A Nanobody Facing a Charged Helical Surface on the Potassium Binding Protein Kbp

A surface that mixes acids, bases and small nonpolar side chains poses a particular problem of recognition. A binder must offer a partner to each charge without bringing like charges together, and must still find something to pack against where the target offers little more than alanine. The target here was Kbp, a bacterial protein that binds potassium ions, and the binder was a nanobody, a single antibody domain that reaches its target mainly through three loops, CDR1, CDR2 and CDR3. Structures and binding changes alike were computed by a model, never measured at the bench. Residues are numbered sequentially along each chain.

Target, Kbp: MSLFSFIRDAGEKLFKKPDATATAQAPAPAAAAPSAPAASQRESVDVLNARAGDAIEAYVAQQNLGIQALDVKYDGATETATISGNAPSQEAAEKAVLCCGNVAHVSKVDNRLTVPQAAETAQFHDVAKGDTLSAIAKKYYGDANKYNAIFEANRPMLSHPDKIYPGQKLRIPKLT
Starting nanobody: EVQLVESGGGLVQAGGSLRLSCVASGIDLDDTKNAWYRQPPGNERDWVATISEFGTRYADSVKGRFTVSRDNAKNTLYLQMNSLEPEDTATYYCWDKYSDIWGQGTLVTVSS

A model of the two together, with the target as the first chain:
């Protein structure tokens, strides 16, 4: 059983893009990691965790957030992704944490990223049925017209302000 | 029993090239994640390049000049270093993520 399939499926649910998301999760369309139980009689939990971490890492790398020395470790027993590396900004680090947290079977993210200048941390919102960015902006900022701040805080993962889905996590930046 | 042994370091003039090797024993490099790191004199260890089943990645400072590769038949990780600069002077280490084993390092000195 390959965790690669789970990571791809989670990404599809998260982004809901009909063409790009379905293929962007797989680094190779030839299914370089098809389910391969026959390639190993039995894989240890440590090997499966390492491969899951590497799949999440590849997904974060595809977002082009500028993180140097990016590494992701995964612990299936706690469903925790541990992300490390050097992010160019607090925003990039928070977007990377968001990427990890929106993967299926990741319940917690242990953020070990370094940033050159610490800034106020953002809040996060779980999208509920019926949510819009305007309604979320009203809830967190008291001003529905500030929805674009939320959209920008979630690019490139969000492609359009109207395309959010229940179960998705969004980064809610502090306004300055 | 798991061992990584680097070789190919030495003195080279700026603009030159070197190819580093990292021979693995006790572990099969096929299907694992490997990286090259370097430690400049008096500085901390810096990430250089990563190779895994998902492709290769490079630090910004070496992108376009260095290429990481593996030869599974020889169980060997390589770092091809082109257009070397004096700031590339460091001890270079290979690393295997799945075993968390490091090599002993090979010194590269780039003179101007």
């Amino acid at each position: 059983m390959s965790l690669f399939s789970f990571i791809r499926d989670a990404g599809e649910k998260l982004f809901k893009k009909p063409d790009a998301t379905a293929t962007a999760q797989a680094p190779a369309p030839a299914a370089a990691a098809p389910s391969a139980p026959a390639a190993s009689q039995r894989e240890s939990v440590d090997v499966l965790n390492a491969r899951a971490g590497d799949a999440i890492e590849a997904y974060v790398a595809q977002q082009n957030l500028g993180i140097q020395a990016l590494d992701v470790k995964y612990d299936g027993a706690t469903e925790t992704a541990t992300i490390s590396g050097n992010a160019p900004s607090q925003e990039a680090a928070e977007k990377a944490v968001l990427c990890c947290g929106n993967v299926a079977h990741v319940s917690k993210v242990d953020n070990r990223l370094t940033v050159p200048q610490a800034a106020e941390t953002a809040q996060f919102h779980d999208v509920a049925k019926g949510d819009t960015l305007s309604a979320i902006a009203k809830k967190y900022y008291g001003d529905a017209n500030k929805y674009n701040a939320i959209f920008e805080a979630n690019r490139p993962m969000l492609s359009h302000p109207d395309k959010i889905y229940p179960g998705q996590k969004l980064r809610i930046p502090k306004l300055t | 029993e798991v061992q990584l042994v680097e070789s190919g370091g030495g003195l080279v003039q700026a603009g030159g090239s070197l190819r580093l090797s990292c021979v693995a024993s006790g572990i099969d490099l096929d299907d694992t994640k490997n990286a090259w790191y370097r430690q400049p004199p008096g500085n901390e260890r810096d990430w250089v390049a990563t190779i895994s089943e998902f492709g290769t990645r490079y630090a910004d400072s070496v992108k376009g000049r260095f290429t990481v590769s593996r030869d599974n038949a020889k169980n060997t990780l390589y770092l091809q270093m082109n257009s070397l600069e004096p700031e590339d002077t460091a001890t270079y280490y290979c690393w295997d993520k799945y075993s968390d084993i490091w090599g002993q390092g090979t010194l590269v000195t780039v003179s101007s």

The site lay mostly on target helices. It held the acids D46, D54 and E57, with D71 on a nearby strand, the bases R42 and R51, and a run of small residues, A50, A55, A58 and A61. In the starting model, the binder's K33 (CDR1) and K97 (CDR3) paired with the target's acids, its E53 (CDR2) paired with the target's R51, and its F54 (CDR2) lay against the target's D54, A55 and A58. Each mutant below was compared with the incumbent, the best design up to that point.

1. The substitution was D31→L in CDR1. The aspartate had made only slight contact with the target's R51. D31→L vs. the incumbent: predicted stronger. The leucine lightly met the target's Q41 and R42 instead. Losing a negative charge that had no firm partner, on a binder facing several acids, may have helped. The mutant became the incumbent.

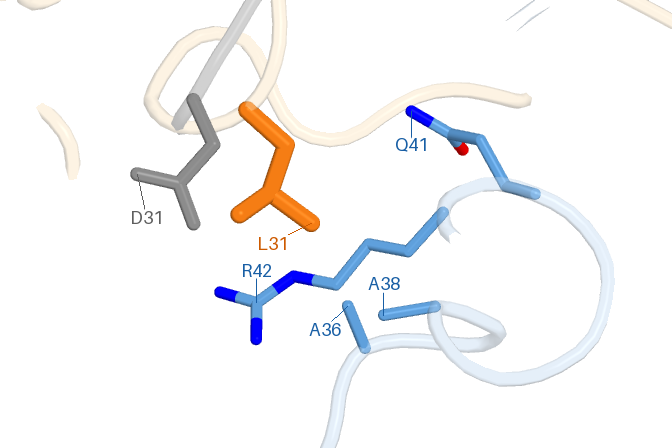
D31→L near the target's Q41 and R42, with the old side chain in gray, the new one in orange and the target's residues in blue. In every panel, a dashed line is a polar contact in that particular model; the text goes by what most predictions agree on, which may be fewer bonds.

2. The same position was then changed by L31→Q. The leucine had touched the target's Q41 and R42 only lightly. With L31→Q applied, binding to the target was presumably maintained. The glutamine held no lasting contact with the target. Leucine and glutamine are both uncharged, so the absence of the acid may have mattered more here than the nature of its replacement. The incumbent, with L31, was kept.

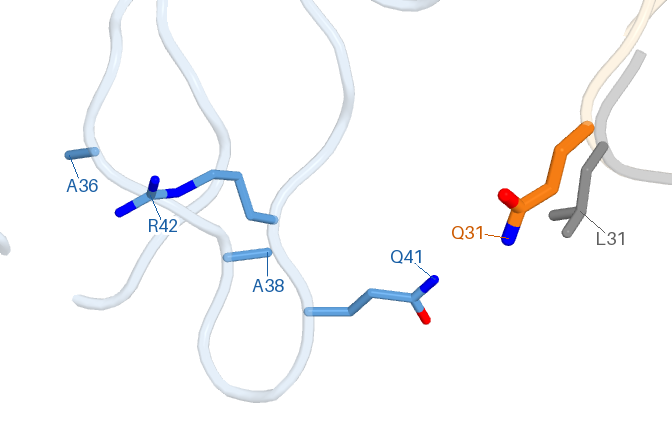
L31→Q in CDR1, shown with the target's Q41 and R42.

3. This mutant carried two CDR1 substitutions, D28→L and K33→Y. D28 had brushed the target's Q41, while K33 had packed against the target's D54 and formed salt bridges with its E57 and D71. Once D28→L and K33→Y were introduced, the binder became, by prediction, a far weaker binder. The model gave no reliable placement, so no new contacts could be read. Tyrosine cannot supply the lysine's positive charge, a likely part of the loss, but the pair did not show how much each substitution contributed. The incumbent stood.

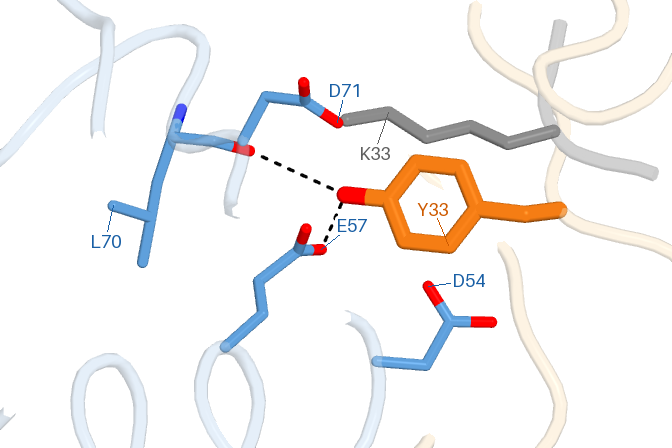
K33→Y, one of the two substitutions in this mutant, beside the target's D54, E57, L70 and D71.

4. In CDR3 the substitution was Y98→E. The tyrosine had packed against the target's V47, A50, R51 and D54, with a hydrogen bond to D54. Should the binder carry Y98→E, its affinity for the target would be expected to hold steady. The glutamate kept only a light touch on the target's V47. Elsewhere, the binder's K33 newly packed against the target's E57 and its side chain hydrogen-bonded to the backbone of L70, while the binder's D60 lost its hydrogen bonds to the target's Q68. The gains at K33 may have offset the losses, though the contacts do not settle the matter. The incumbent kept Y98.

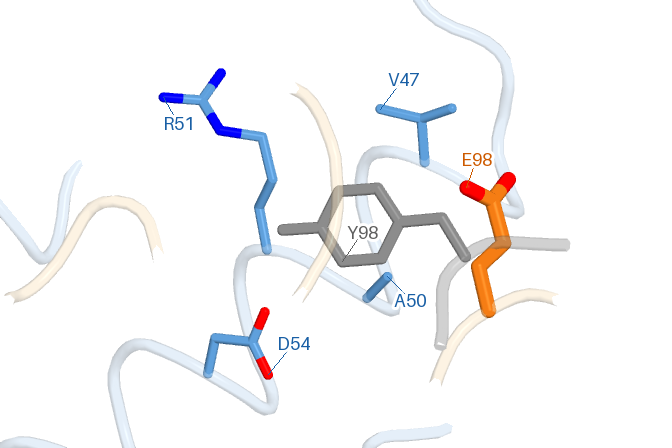
Y98→E in CDR3, with the target's V47, A50, R51 and D54.

5. The next substitution was F54→S in CDR2. The phenylalanine had packed against the target's D54, A55 and A58. F54→S vs. the incumbent: predicted far weaker. No trustworthy arrangement of the new interface emerged. Serine is probably too small to replace the packing of the ring. The mutant was set aside.

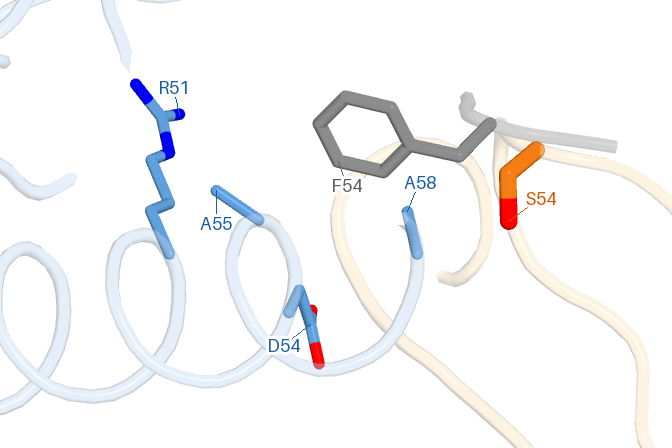
F54→S in CDR2, with the target's R51, D54, A55 and A58.

6. The same phenylalanine, with the same contacts to the target's D54, A55 and A58, was replaced by F54→K. With F54→K applied, binding to the target was presumably greatly reduced. Again the model could not place the interface dependably. Lysine has length and a positive charge, but no aromatic surface, and a charge that might suit the target's D54 evidently did not compensate in the prediction. F54 remained in the incumbent.

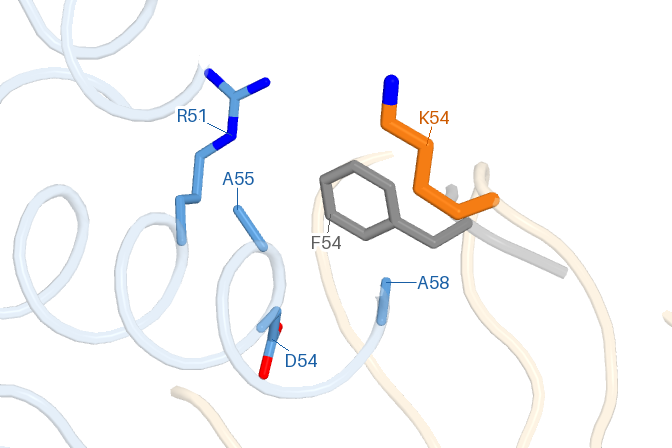
F54→K laid onto the earlier design's pose, near the target's R51, D54, A55 and A58.

7. A neighboring CDR2 position was altered by E53→Q. The glutamate had formed a salt bridge with the target's R51. Once E53→Q was introduced, the binder became, by prediction, neither a tighter nor a weaker binder. The glutamine, having no charge, made only slight contact with the same arginine. In this setting the salt bridge seems to have added little to predicted affinity. The incumbent retained E53.

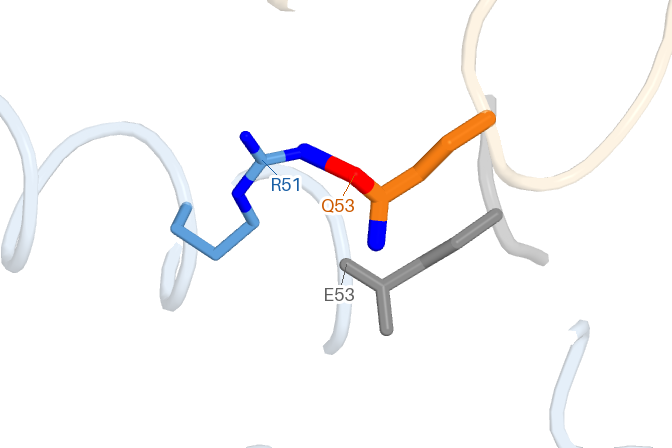
E53→Q in CDR2, beside the target's R51.

8. K33→Y was now made alone. The lysine had packed against the target's D54 and paired with its E57 and D71. Should the binder carry K33→Y, its affinity for the target would be expected to fall far. The modelled interface was too uncertain to interpret. The loss of positive charge among the target's acids is a plausible cause. This single substitution was enough for a large predicted loss, while the effect of D28→L alone stayed unknown. The lysine was kept.

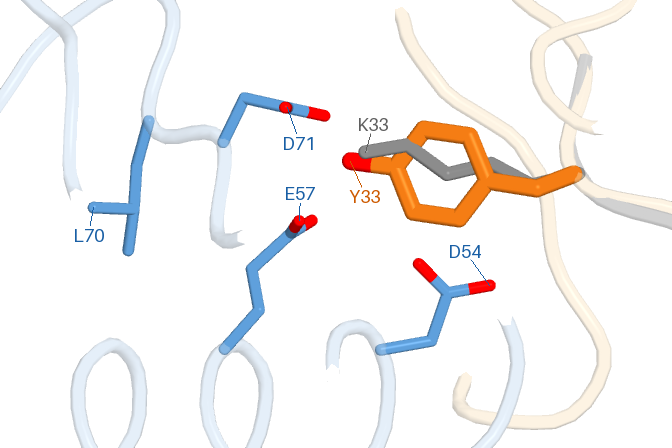
K33→Y alone, laid onto the earlier design's pose, with the target's D54, E57, L70 and D71.

9. F54→M returned to the CDR2 phenylalanine and its packing against the target's D54, A55 and A58. F54→M vs. the incumbent: predicted weaker. New contacts could not be assigned with confidence. Methionine is nonpolar but lacks the aromatic ring, so greasiness alone was probably not sufficient. The predicted penalty was smaller than for serine or lysine, but the incumbent did not change.

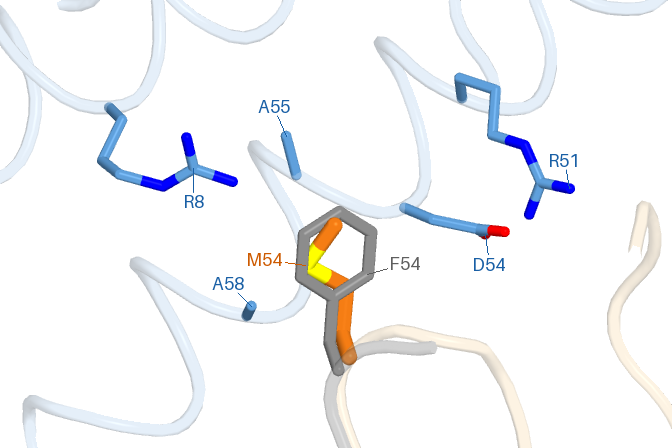
F54→M in CDR2, with the target's R51, D54, A55 and A58.

10. F54→N removed the same packing against the target's D54, A55 and A58. With F54→N applied, binding to the target was presumably reduced. The interface was once more left unresolved. Asparagine is smaller than phenylalanine and polar, which probably made it a poor substitute. The loss was again less severe than with serine or lysine, a ranking that the contacts could not explain. F54 was retained.

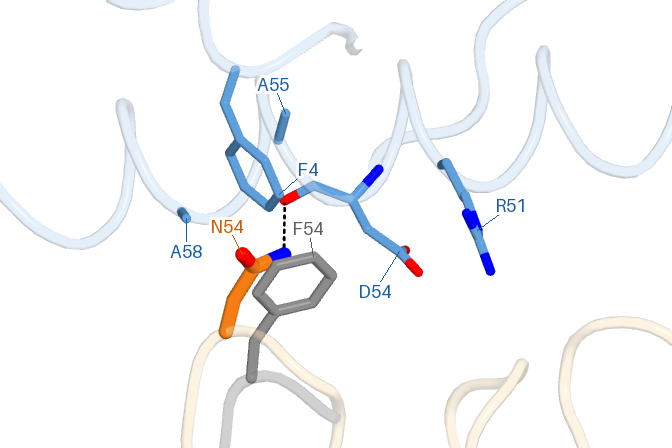
F54→N in CDR2, with the target's R51, D54, A55 and A58.

11. Two substitutions came together, D28→T in CDR1 and E53→D in CDR2. D28 had lightly touched the target's Q41, and E53 had formed a salt bridge with its R51. Once D28→T and E53→D were introduced, the binder became, by prediction, a far tighter binder. T28 made light contact with the target's Q41 and R42, and D53 preserved the salt bridge to R51. The binder's D30 now paired with the target's R42, and L31 packed against Q41 and hydrogen-bonded to R51 through its own backbone. In exchange, Y98 lost its packing on the target's A50 and R51 and its hydrogen bond to D54. The new pairing of opposite charges at D30 may have contributed, but the credit cannot be divided between the two substitutions. Both were carried forward.

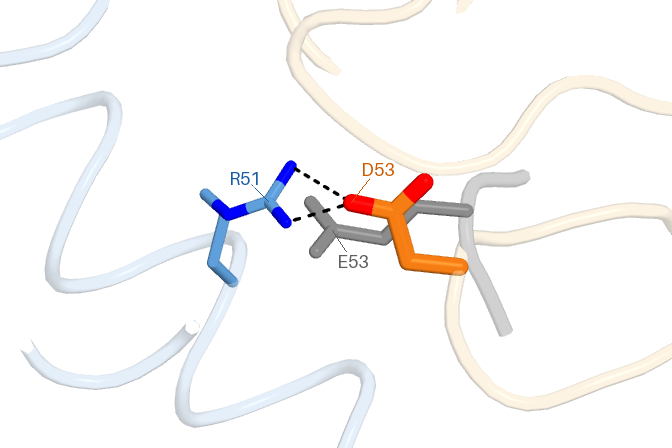
E53→D, one of the two substitutions in this mutant, beside the target's R51.

12. D30→A, in CDR1, removed the aspartate that formed a salt bridge with the target's R42. Should the binder carry D30→A, its affinity for the target would be expected to fall far. The alanine made no lasting contact, and the binder shifted on the target. L31 lost its packing on the target's Q41 and R42 and its backbone hydrogen bond to R51, while Y98 regained contact with A50, R51 and D54. Alanine cannot pair with an arginine's charge, which likely explains part of the loss. The incumbent kept D30.

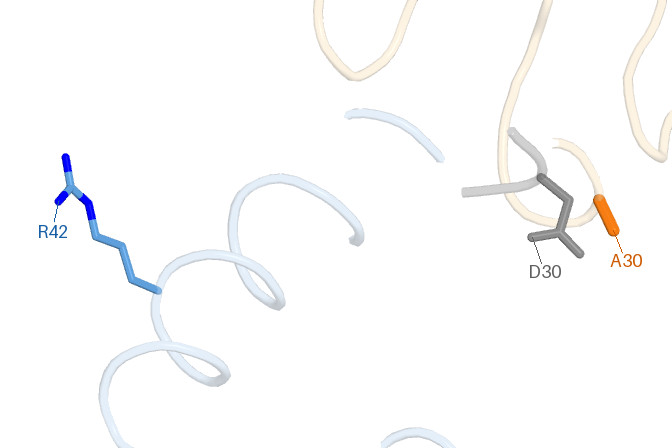
D30→A in CDR1, beside the target's R42.

13. In CDR2 the substitution was R57→Q. The arginine had packed against the target's E57 and A61 and formed a salt bridge with E57. R57→Q vs. the incumbent: predicted stronger. The glutamine hydrogen-bonded to the target's E57 and still packed against A61. The binder's S52 gained packing on the target's D54, while F54 lost contact with A58 and K97 lost its salt bridge to E57. These mixed changes do not explain the improvement. The mutant became the incumbent.

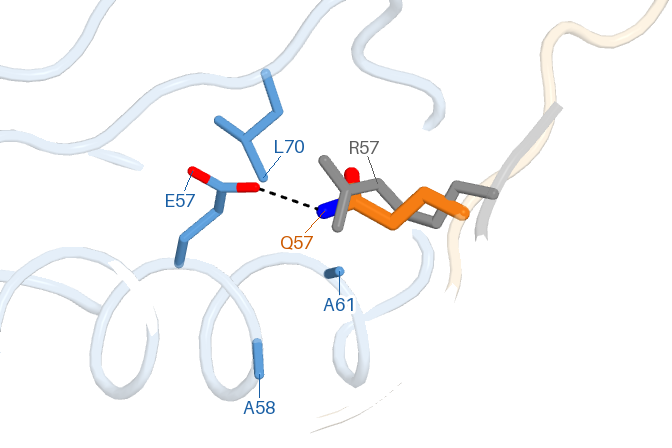
R57→Q in CDR2, with the target's E57, A58, A61 and L70.

14. Y58→D changed a CDR2 tyrosine that had only grazed the target's Q68. With Y58→D applied, binding to the target was presumably maintained. The aspartate made no lasting contact. The tyrosine had contributed little contact, so there was probably little to lose. The incumbent kept Y58.

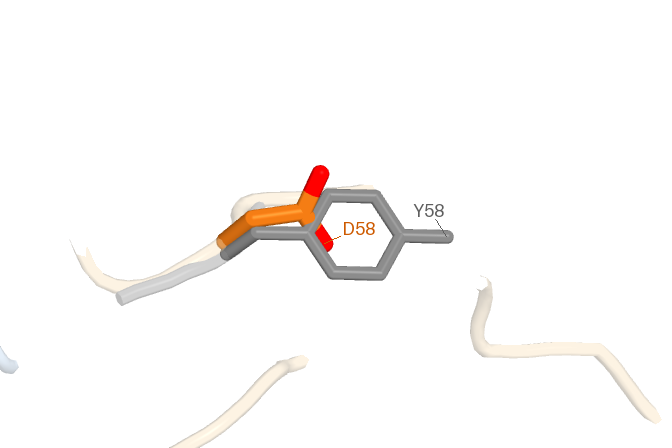
Y58→D in CDR2, where no target residue lies close enough to be drawn.

15. F54→W replaced the phenylalanine that now packed against the target's D54 and A55. Once F54→W was introduced, the binder became, by prediction, a far weaker binder. The model offered no dependable view of the new contacts. Tryptophan is aromatic but larger, so its bulk may not have been accommodated. The incumbent was unchanged.

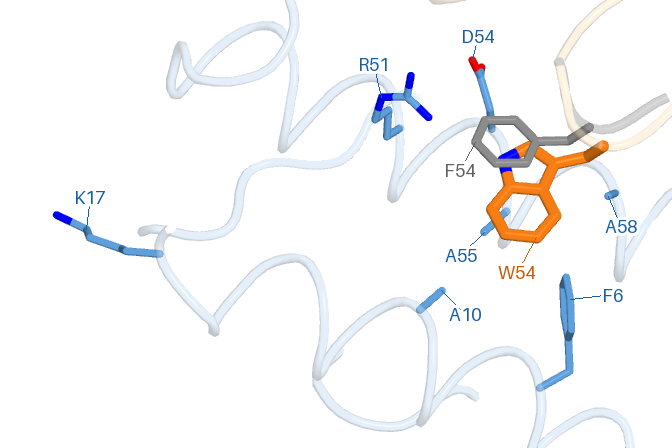
F54→W in CDR2, with nearby target residues including R51, D54, A55 and A58.

16. Q57→H altered the glutamine that hydrogen-bonded to the target's E57 and packed against A61. Should the binder carry Q57→H, its affinity for the target would be expected to hold steady. The histidine kept both interactions and added packing on E57. The binder's F54 gained packing on the target's R51, while K33 lost its side-chain hydrogen bond to the backbone of L70. Both side chains can hydrogen-bond to the glutamate, which may be why they were interchangeable here. The incumbent kept Q57.

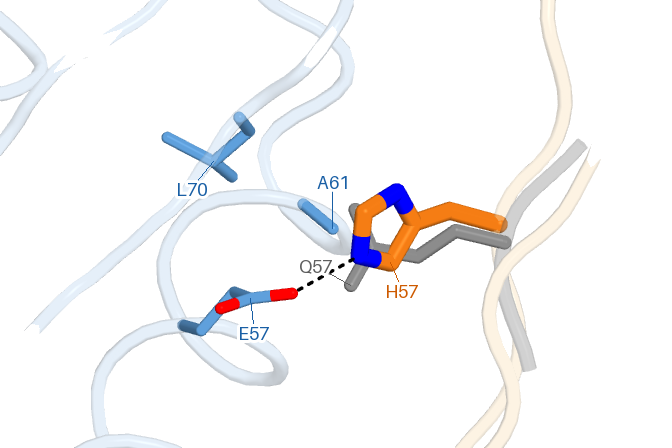
Q57→H in CDR2, with the target's E57, A61 and L70.

The best design overall therefore combined D31→L, D28→T, E53→D and R57→Q, and was predicted to bind far more strongly than the starting nanobody.

Final nanobody: EVQLVESGGGLVQAGGSLRLSCVASGITLDLTKNAWYRQPPGNERDWVATISDFGTQYADSVKGRFTVSRDNAKNTLYLQMNSLEPEDTATYYCWDKYSDIWGQGTLVTVSS

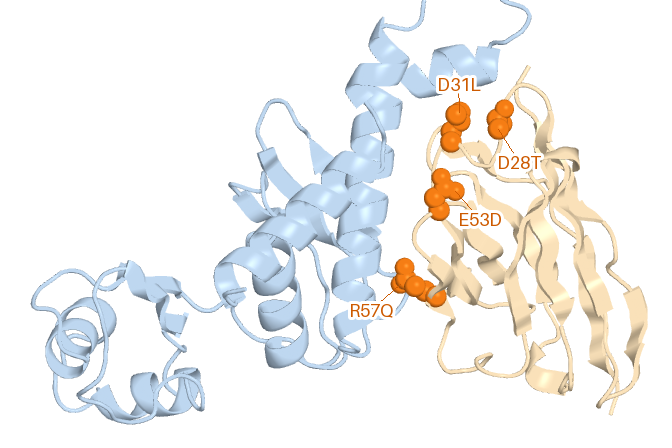
The whole final complex, with the target in pale blue, the binder in pale orange and the side chains that differ from the start as orange spheres.

What this target wanted from a binder, according to the predictions, was charge in the right places and one well-sized aromatic. They favored a lysine at binder position 33, among the target's D54, E57 and D71, and an aspartate at position 30, facing the target's R42. They favored phenylalanine at position 54: smaller, flexible, charged and bulkier replacements all lost predicted affinity, so neither nonpolar character nor aromaticity alone sufficed.

At position 57, glutamine was favored over arginine, with histidine equivalent. At position 31, an uncharged residue was favored over aspartate. Position 53 tolerated the loss of its charge in one setting; aspartate there belonged to the best design, but its benefit was never separated from that of threonine at 28. Positions 58 and 98 each tolerated an acid in the setting tried. K97, which paired with the target's D54 in the final model, was never varied, so its importance remains an inference. The predictions advised against removing the charges at 30 and 33, or resizing the ring at 54.